The binder covers a largely helical surface of ATP synthase subunit delta from Fructilactobacillus, where nonpolar side chains lie beside several acidic ones. It is a 65-residue minibinder whose first helix makes most of the contacts.

Target sequence: MSLSKLDVAKNYSKALYEALENENSIDKGKADLDAIKIVFDNDPELAAALNGVSLDTQQKETLLNPLIDGATSEYVRNLINMLFDYGRISDLVAVIDEFDKLYNQKNGIVKAEAVTAVPLDEDEKSKLAQSLGKRINAKKVELSTKINPDIIGGVILKSSDVVYDGSIRTKIEQVKRLLLK

Starting binder: DSVLIMALEIRIKFAKALFKFYAEELEKDGGDKDGDKEELKEMLKAFKKKIKELEKELKELKEEQ

Backbone model:
């Protein structure tokens, strides 16, 4: 991603957040952006069609109608139209990602990944999220899970800037270092 | 979950729009190029299958609410 693409995404996401905040409609706009993000994440052919050369401009406008009609926020609809008109529709997902970062920052939400050797049930996920939230002073932790049997046991918690490795693999490596002295 | 229902509805409309565009492209090419037409037919088949799967998923999700 070029520096100018990231700068565009930061500027549009900030402007969108401020507009939604002024209208007390941040949650409405967030829901619209979440739905749009799910569409692009699950249907890569949509991005390919919008960014490619197979469809003419009018066909691409018609393809955008489901996004625009689906959005409940006027400001989200305006963003989509503006990005398309400026030839920047390829920046839409980056704008959503930057909006999510700003949203999470302002609401004290931390996204984290728990890597475990075996699946966690929902109670275990909840306890882990609560424990991490207390440690990092977050209002809410949104926890996703990943299974990696190679850690043997325990849990590795990853957030954007920090890794907490409480795995049995790491504890074994620490004991090995002590024994090899 | 209203976000998941909204996303499914949008995805179905997209798949239908793309299906329509590529179906129209298949009809326009009066001079057949075997590779181009076969690729379009494969894409149309894939979109038709995807639409059916998404409509089933949407129906099931709405019934859970």
């Amino acid at each position: 991603m070029s520096l100018s693409k990231l700068d565009v995404a930061k500027n549009y996401s900030k402007a969108l957040y401020e507009a939604l905040e002024n209208e007390n409609s941040i949650d409405k706009g967030k829901a619209d952006l979440d739905a749009i993000k799910i569409v692009f994440d699950n249907d890569p052919e949509l991005a390919a069609a919008l960014n490619g050369v197979s469809l003419d401009t009018q066909q691409k406008e018609t393809l955008l109608n489901p996004l625009i009609d689906g959005a409940t926020s006027e400001y989200v609809r305006n963003l989509i139209n503006m990005l398309f008109d400026y030839g920047r529709i390829s920046d839409l997902v980056a704008v959503i990602d930057e909006f999510d970062k700003l949203y999470n920052q302002k609401n004290g939400i931390v996204k984290a990944e728990a890597v475990t050797a075996v699946p966690l049930d929902e109670d275990e996920k909840s306890k882990l999220a609560q424990s991490l939230g207390k440690r990092i002073n977050a209002k809410k932790v949104e926890l996703s899970t990943k299974i990696n049997p190679d850690i043997i046991g325990g849990v590795i918690l990853k957030s954007s800037d920090v890794v907490y490795d409480g795995s049995i693999r790491t504890k074994i490596e620490q004991v090995k270092r002590l024994l090899l002295k | 979950d209203s976000v998941l229902i909204m996303a499914l509805e949008i995805r179905i409309k997209f798949a239908k729009a793309l299906f329509k565009f590529y179906a129209e492209e298949l009809e326009k090419d009066g001079g057949d190029k075997d590779g181009d037409k076969e690729e379009l037919k494969e894409m149309l088949k894939a979109f038709k299958k995807k639409i059916k799967e998404l409509e089933k998923e949407l129906k099931e999700l709405k019934e859970e609410q």

All structures here are modeled, so every effect on binding is a prediction, not a measurement. Each trial is compared with the reference, the best design up to that point. Mutations are always in the binder, and target residues are labeled as such.

## Trial 1: I10F

I10 rests against target V39, P66 and G70. Once I10F is introduced, the predicted interaction stays about the same. The larger ring keeps those contacts and adds target L67, but to no clear benefit, so the starting design remains the reference.

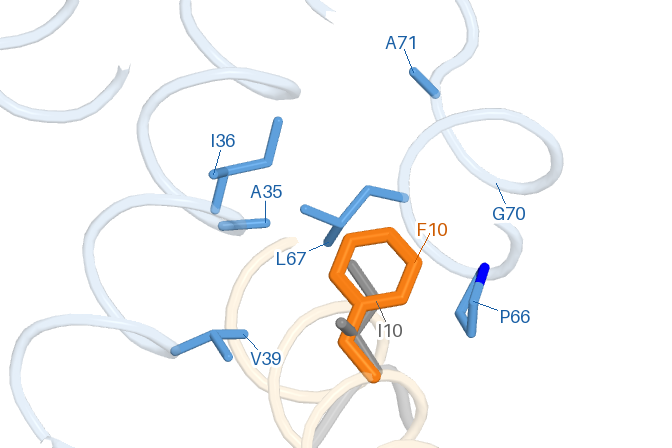
I10F near target V39, P66, L67 and G70, with the old side chain gray, the new one orange and target residues blue. Here and below, any dashes link polar atoms that lie close in one sampled model; only those that persist from model to model count as bonds in the text.

## Trial 2: I10F+F14W+A17Q+F47W

Alongside I10, this trial changes F14, which lies against target V39, L46, L63, P66 and L67; A17, which grazes target L63; and F47, which meets target E45. In this model, the set appears to leave the binder worse at binding.

F10 trades target P66 for A35 and I36, Q17 reaches target T62 and L63, and W47 stays on target E45. W14 retains only target L46 and L63. Tryptophan may be too bulky there, though its effect is not isolated.

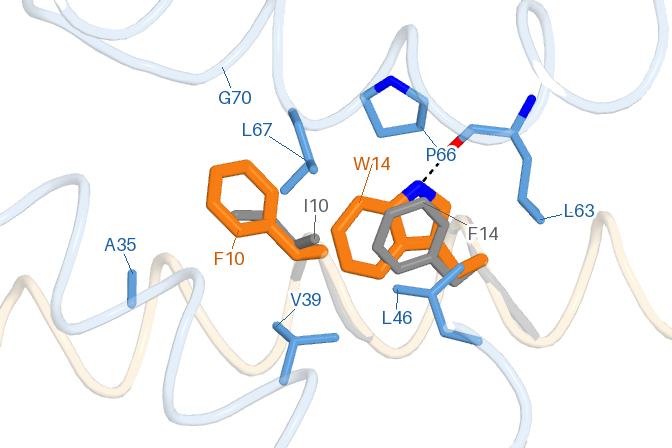
I10F and F14W among target V39, L46, L63, P66 and L67.

## Trial 3: D36R

D36, on the binder's second helix, has no stable contact with the target. On this prediction, D36R would make binding stronger, and it enters the reference. R36 makes no stable contact either, so contacts do not explain the gain. Reversing the charge might suit the acidic target surface at a distance.

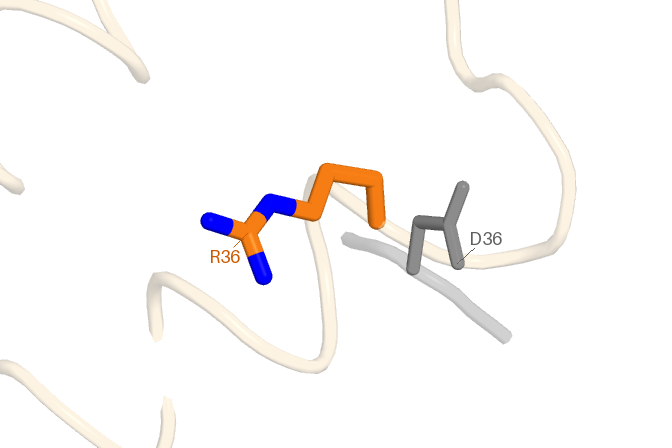
D36R, with no target residue close enough to draw.

## Trial 4: M6Q+I10F+A17I+E60A

In the reference, M6 touches target A35, I10 touches target V39 and P66, A17 brushes target L63, and E60 has no lasting contact. With these four mutations, the modeled interaction strengthens, and all are carried forward.

Q6 keeps target A35 and hydrogen-bonds to target D32 and the backbone of target G70. F10 spans target A35, V39, P66, L67 and G70, while I17 settles on target L63 and P66. A60 makes no lasting contact. Fuller nonpolar packing plausibly helps, but no single mutation can take the credit.

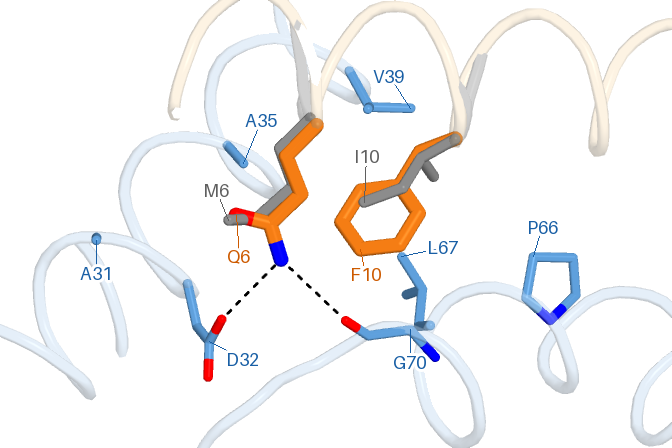
M6Q and I10F beside target D32, A35, V39, P66, L67 and G70.

## Trial 5: Q6M+E9K+F10G+G35A

Q6 and F10 hold the contacts just described, while binder E9 and G35 have no steady target partners. The model suggests that this combination leaves the binder worse at binding, and it is dropped.

M6 touches only target A35, and the other three new residues form no steady contacts. Glycine removes the whole ring at position 10 and also favors helices poorly, making it a likely contributor.

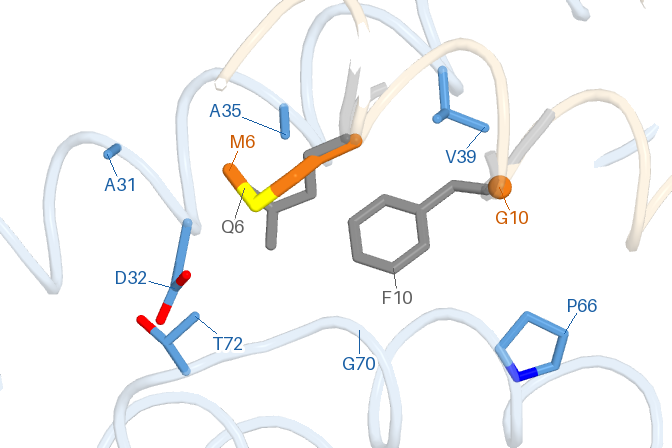
Q6M and F10G near target D32, A35, V39, P66 and G70.

## Trial 6: K50R

K50 forms salt bridges with target D43 and E45. By this prediction, K50R would make little difference to binding. Arginine keeps both bridges, suggesting that either positive side chain serves. The reference retains lysine.

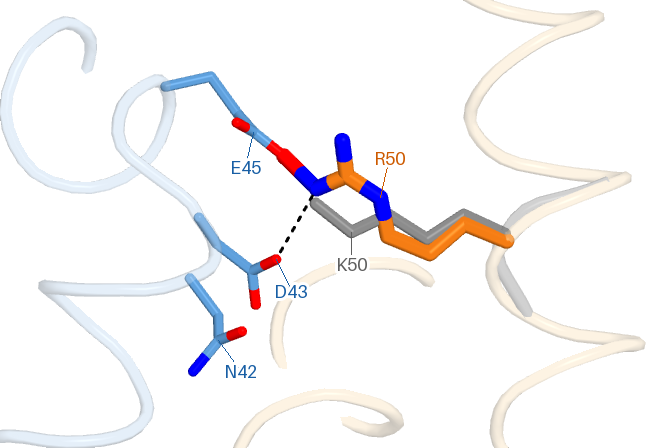
K50R beside target N42, D43 and E45.

## Trial 7: L4M+R11N+I17V+L18P

L4 lightly touches target I38. R11 lies along target V39 and N42 and forms a salt bridge with target D43. I17 and L18 both contact target L63, and I17 also meets target P66. Once all four are replaced, the predicted interaction weakens sharply.

The variant cannot be placed reliably on the target, so its contacts are unknown. Proline may disrupt the main binding helix, and asparagine cannot form the salt bridge. The set is discarded.

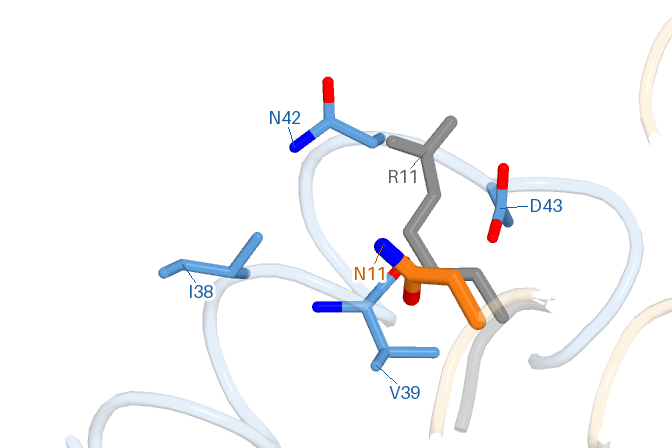
R11N overlaid on the reference pose, near target I38, V39, N42 and D43.

## Trial 8: F14M

F14 sits among target V39, L46, L63, P66 and L67. In this model, F14M appears to make the binder better at binding, and it joins the reference.

M14 gives up target V39 but keeps the other four. Its neighbors gain contacts: F10 with target I36, I17 with target T62, and L18 with target A49. A slim, flexible side chain probably lets the helix seat more closely than a rigid ring does, consistent with the contacts tryptophan loses in trial 2.

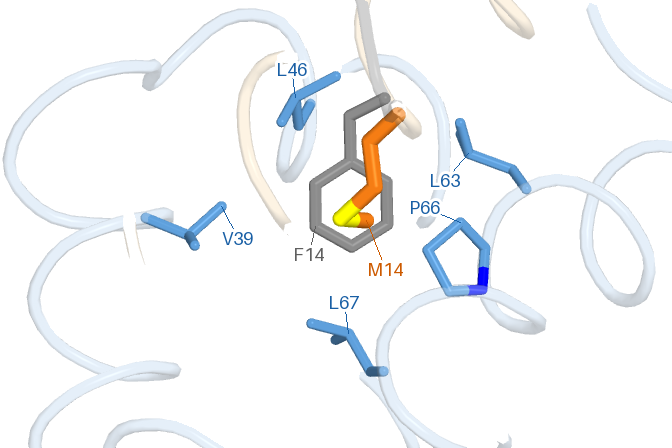
F14M among target V39, L46, L63, P66 and L67.

## Trial 9: F10E+M14Q+L18F+F47L

F10 and M14 cover the nonpolar patch around target P66 and L67, L18 touches target A49, L55 and L63, and F47 meets target E45. Together, these mutations would make predicted binding much weaker, and none is kept.

No dependable binding arrangement emerges. Burying a charge and a polar amide against nonpolar residues is probably costly, although the other two changes may contribute.

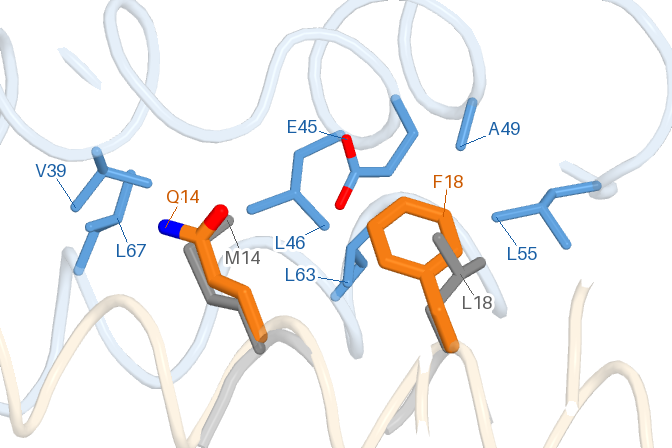
M14Q and L18F overlaid on the reference pose, near target L46, A49, L55, L63 and L67.

## Trial 10: F21L

F21 lies against target L55, Q59 and T62. With F21L in place, the computed interaction persists essentially unaltered. L21 loses target T62, and L18 loses target L55, so those contacts seem individually dispensable. The reference keeps F21.

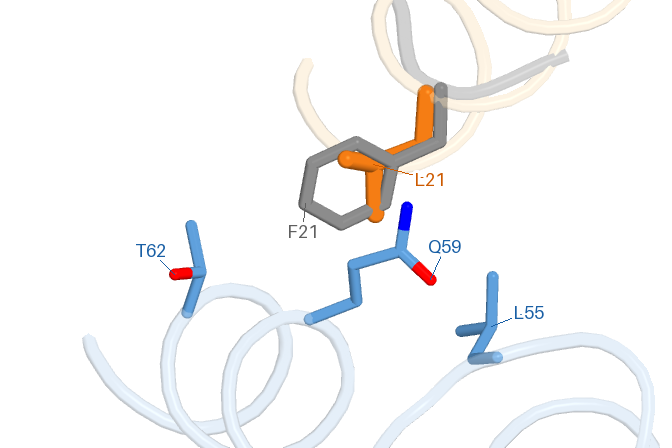
F21L beside target L55, Q59 and T62.

## Trial 11: Q6P+I17R+L18I+R36K

Q6 hydrogen-bonds to target D32 and G70, I17 touches target T62, L63 and P66, L18 meets target A49, L55 and L63, and R36 just reaches target S54. In the model, this set leaves the binder far worse at binding, and it is rejected.

The variant's position on the target is uncertain. Proline could distort the helix, and arginine brings charge to a mostly nonpolar site, but the causes cannot be separated.

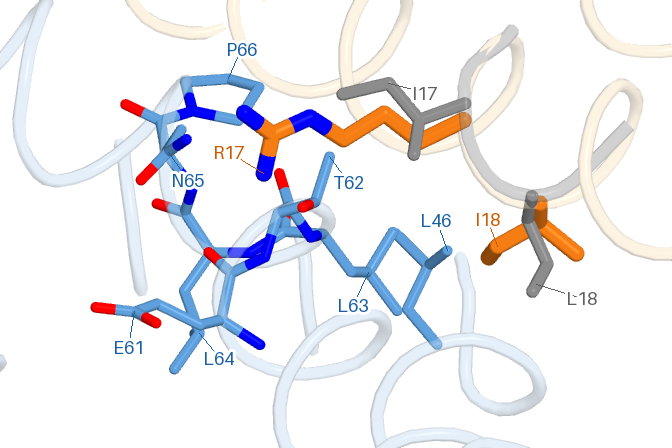
I17R and L18I overlaid on the reference pose, near target L46, T62, L63 and P66.

## Trial 12: V3I+A7K+L18F+R36S

V3 contacts target A31, D34 and A35, and A7 fits against target A35 and I38. L18 sits by target A49, L55 and L63, while R36 skims target S54. On this prediction, the four mutations would make binding far weaker, so the reference stands.

The model finds no convincing placement. Lysine may not fit where alanine does, and phenylalanine may crowd position 18, but neither is tested alone.

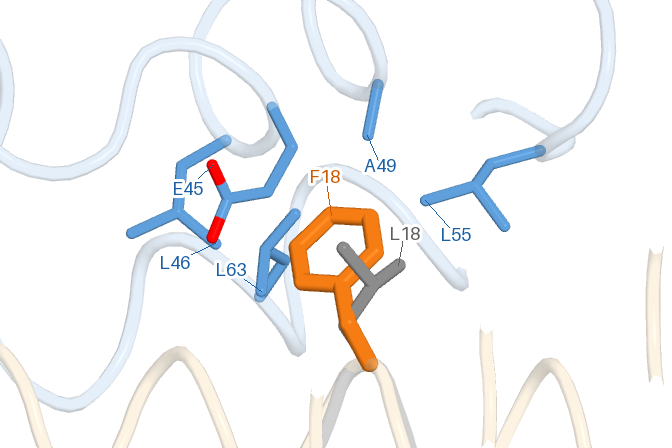
L18F overlaid on the reference pose, near target L46, A49, L55 and L63.

## Trial 13: L18E

L18 nestles against target A49, L55 and L63. Once L18E is introduced, the predicted interaction weakens greatly, and leucine is retained.

The binder adopts a different pose. E18 touches target Y12, Y86 and R88, with a hydrogen bond to the first and a salt bridge to the last. The original nonpolar site probably cannot accommodate a carboxylate, and the new polar contacts evidently do not compensate.

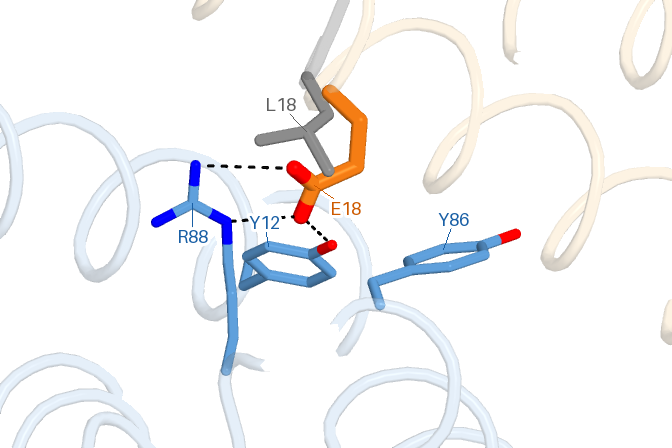
L18E near target Y12, Y86 and R88, with the reference binder superimposed on the variant's pose.

## Trial 14: K50R

K50 still pairs with target D43 and E45, now in a reference containing M14. In this model, K50R appears to leave the binder no better or worse at binding. R50 keeps target D43 and exchanges the bridge to target E45 for a hydrogen bond to the backbone of target N42. The trade seems even, and lysine stays.

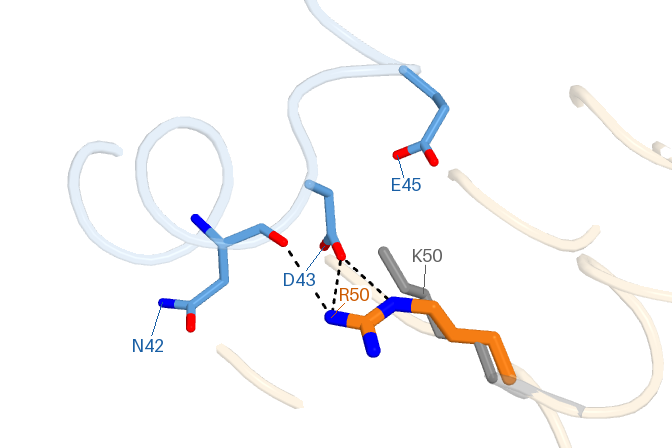
K50R near target N42, D43 and E45.

## Trial 15: F21I

F21 again starts against target L55, Q59 and T62. F21I would make predicted binding about the same, and it is not adopted. Like leucine, isoleucine keeps only target L55 and Q59, suggesting that this position does not require a ring.

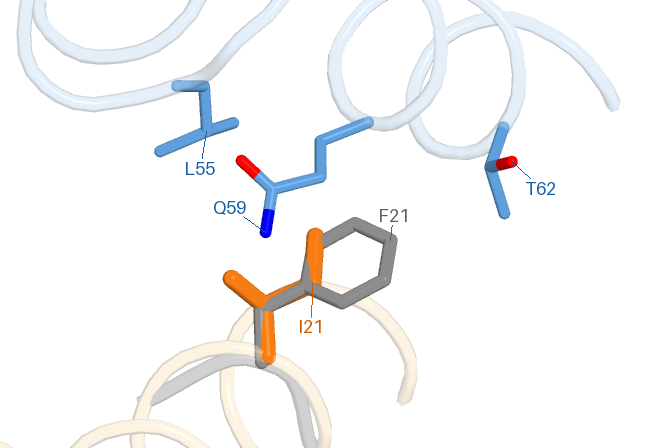
F21I beside target L55, Q59 and T62.

## Trial 16: Q6M

Q6 touches target A35 and hydrogen-bonds to target D32 and the G70 backbone. With Q6M alone, the modeled interaction is roughly unchanged, and the reference keeps glutamine. M6 retains only target A35. The hydrogen bonds thus seem to add little net benefit, perhaps because they replace bonds to water. The loss in trial 5 probably arises from its other mutations.

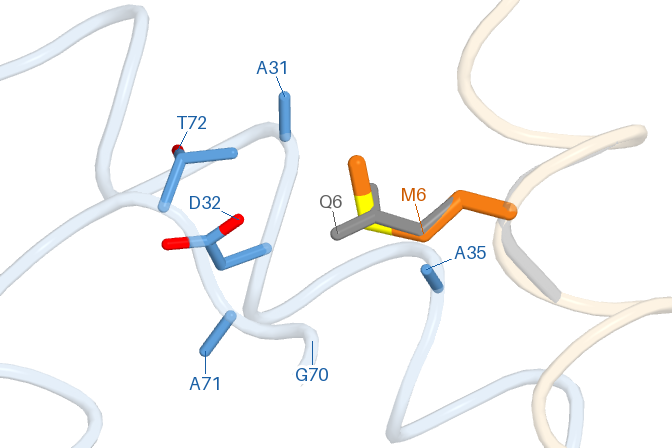
Q6M near target D32, A35 and G70.

## What the target favors

The best design is the one from trial 8, carrying M6Q+I10F+F14M+A17I+D36R+E60A. Its modeled interface is confident, and it is predicted to bind far better than the start.

Final binder: DSVLIQALEFRIKMAKILFKFYAEELEKDGGDKDGRKEELKEMLKAFKKKIKELEKELKALKEEQ

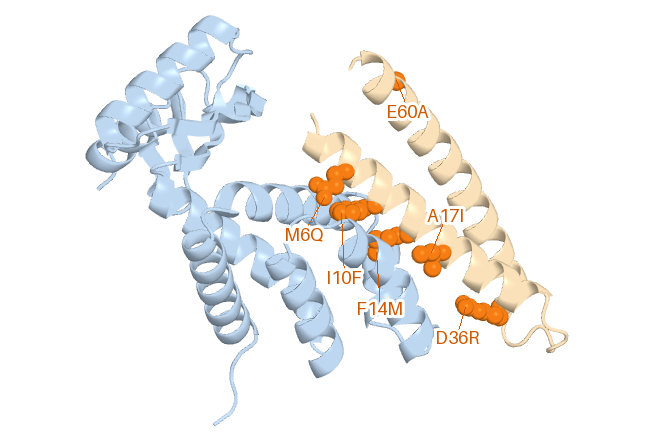
The final complex, with the target pale blue, the binder pale orange and side chains that differ from the start shown as orange spheres.

The predictions favor a nonpolar stripe along the binder's first helix: F10, M14, I17 and L18, covering target V39, L46, L63, P66 and L67 and their neighbors. Position 14 does better with flexible methionine than with phenylalanine, and position 18 does far better with leucine than with glutamate. F10 and I17 help only as part of a group, as far as these trials show.

At the edges, position 6 accepts glutamine or methionine, and position 21 accepts phenylalanine, leucine or isoleucine. Small V3 and A7 sit near target A35, though neither is varied alone. R11 and K50 supply positive charge to target D43, with K50 also reaching target E45, and arginine serves equally at 50. Arginine is also favored over aspartate at 36, despite little contact.

The predictions argue against charge within the nonpolar stripe, most directly at position 18. With less certainty, because the mutations come in groups, they also disfavor proline in the first helix, glycine at 10, and bulkier side chains at 7, 14 and 18.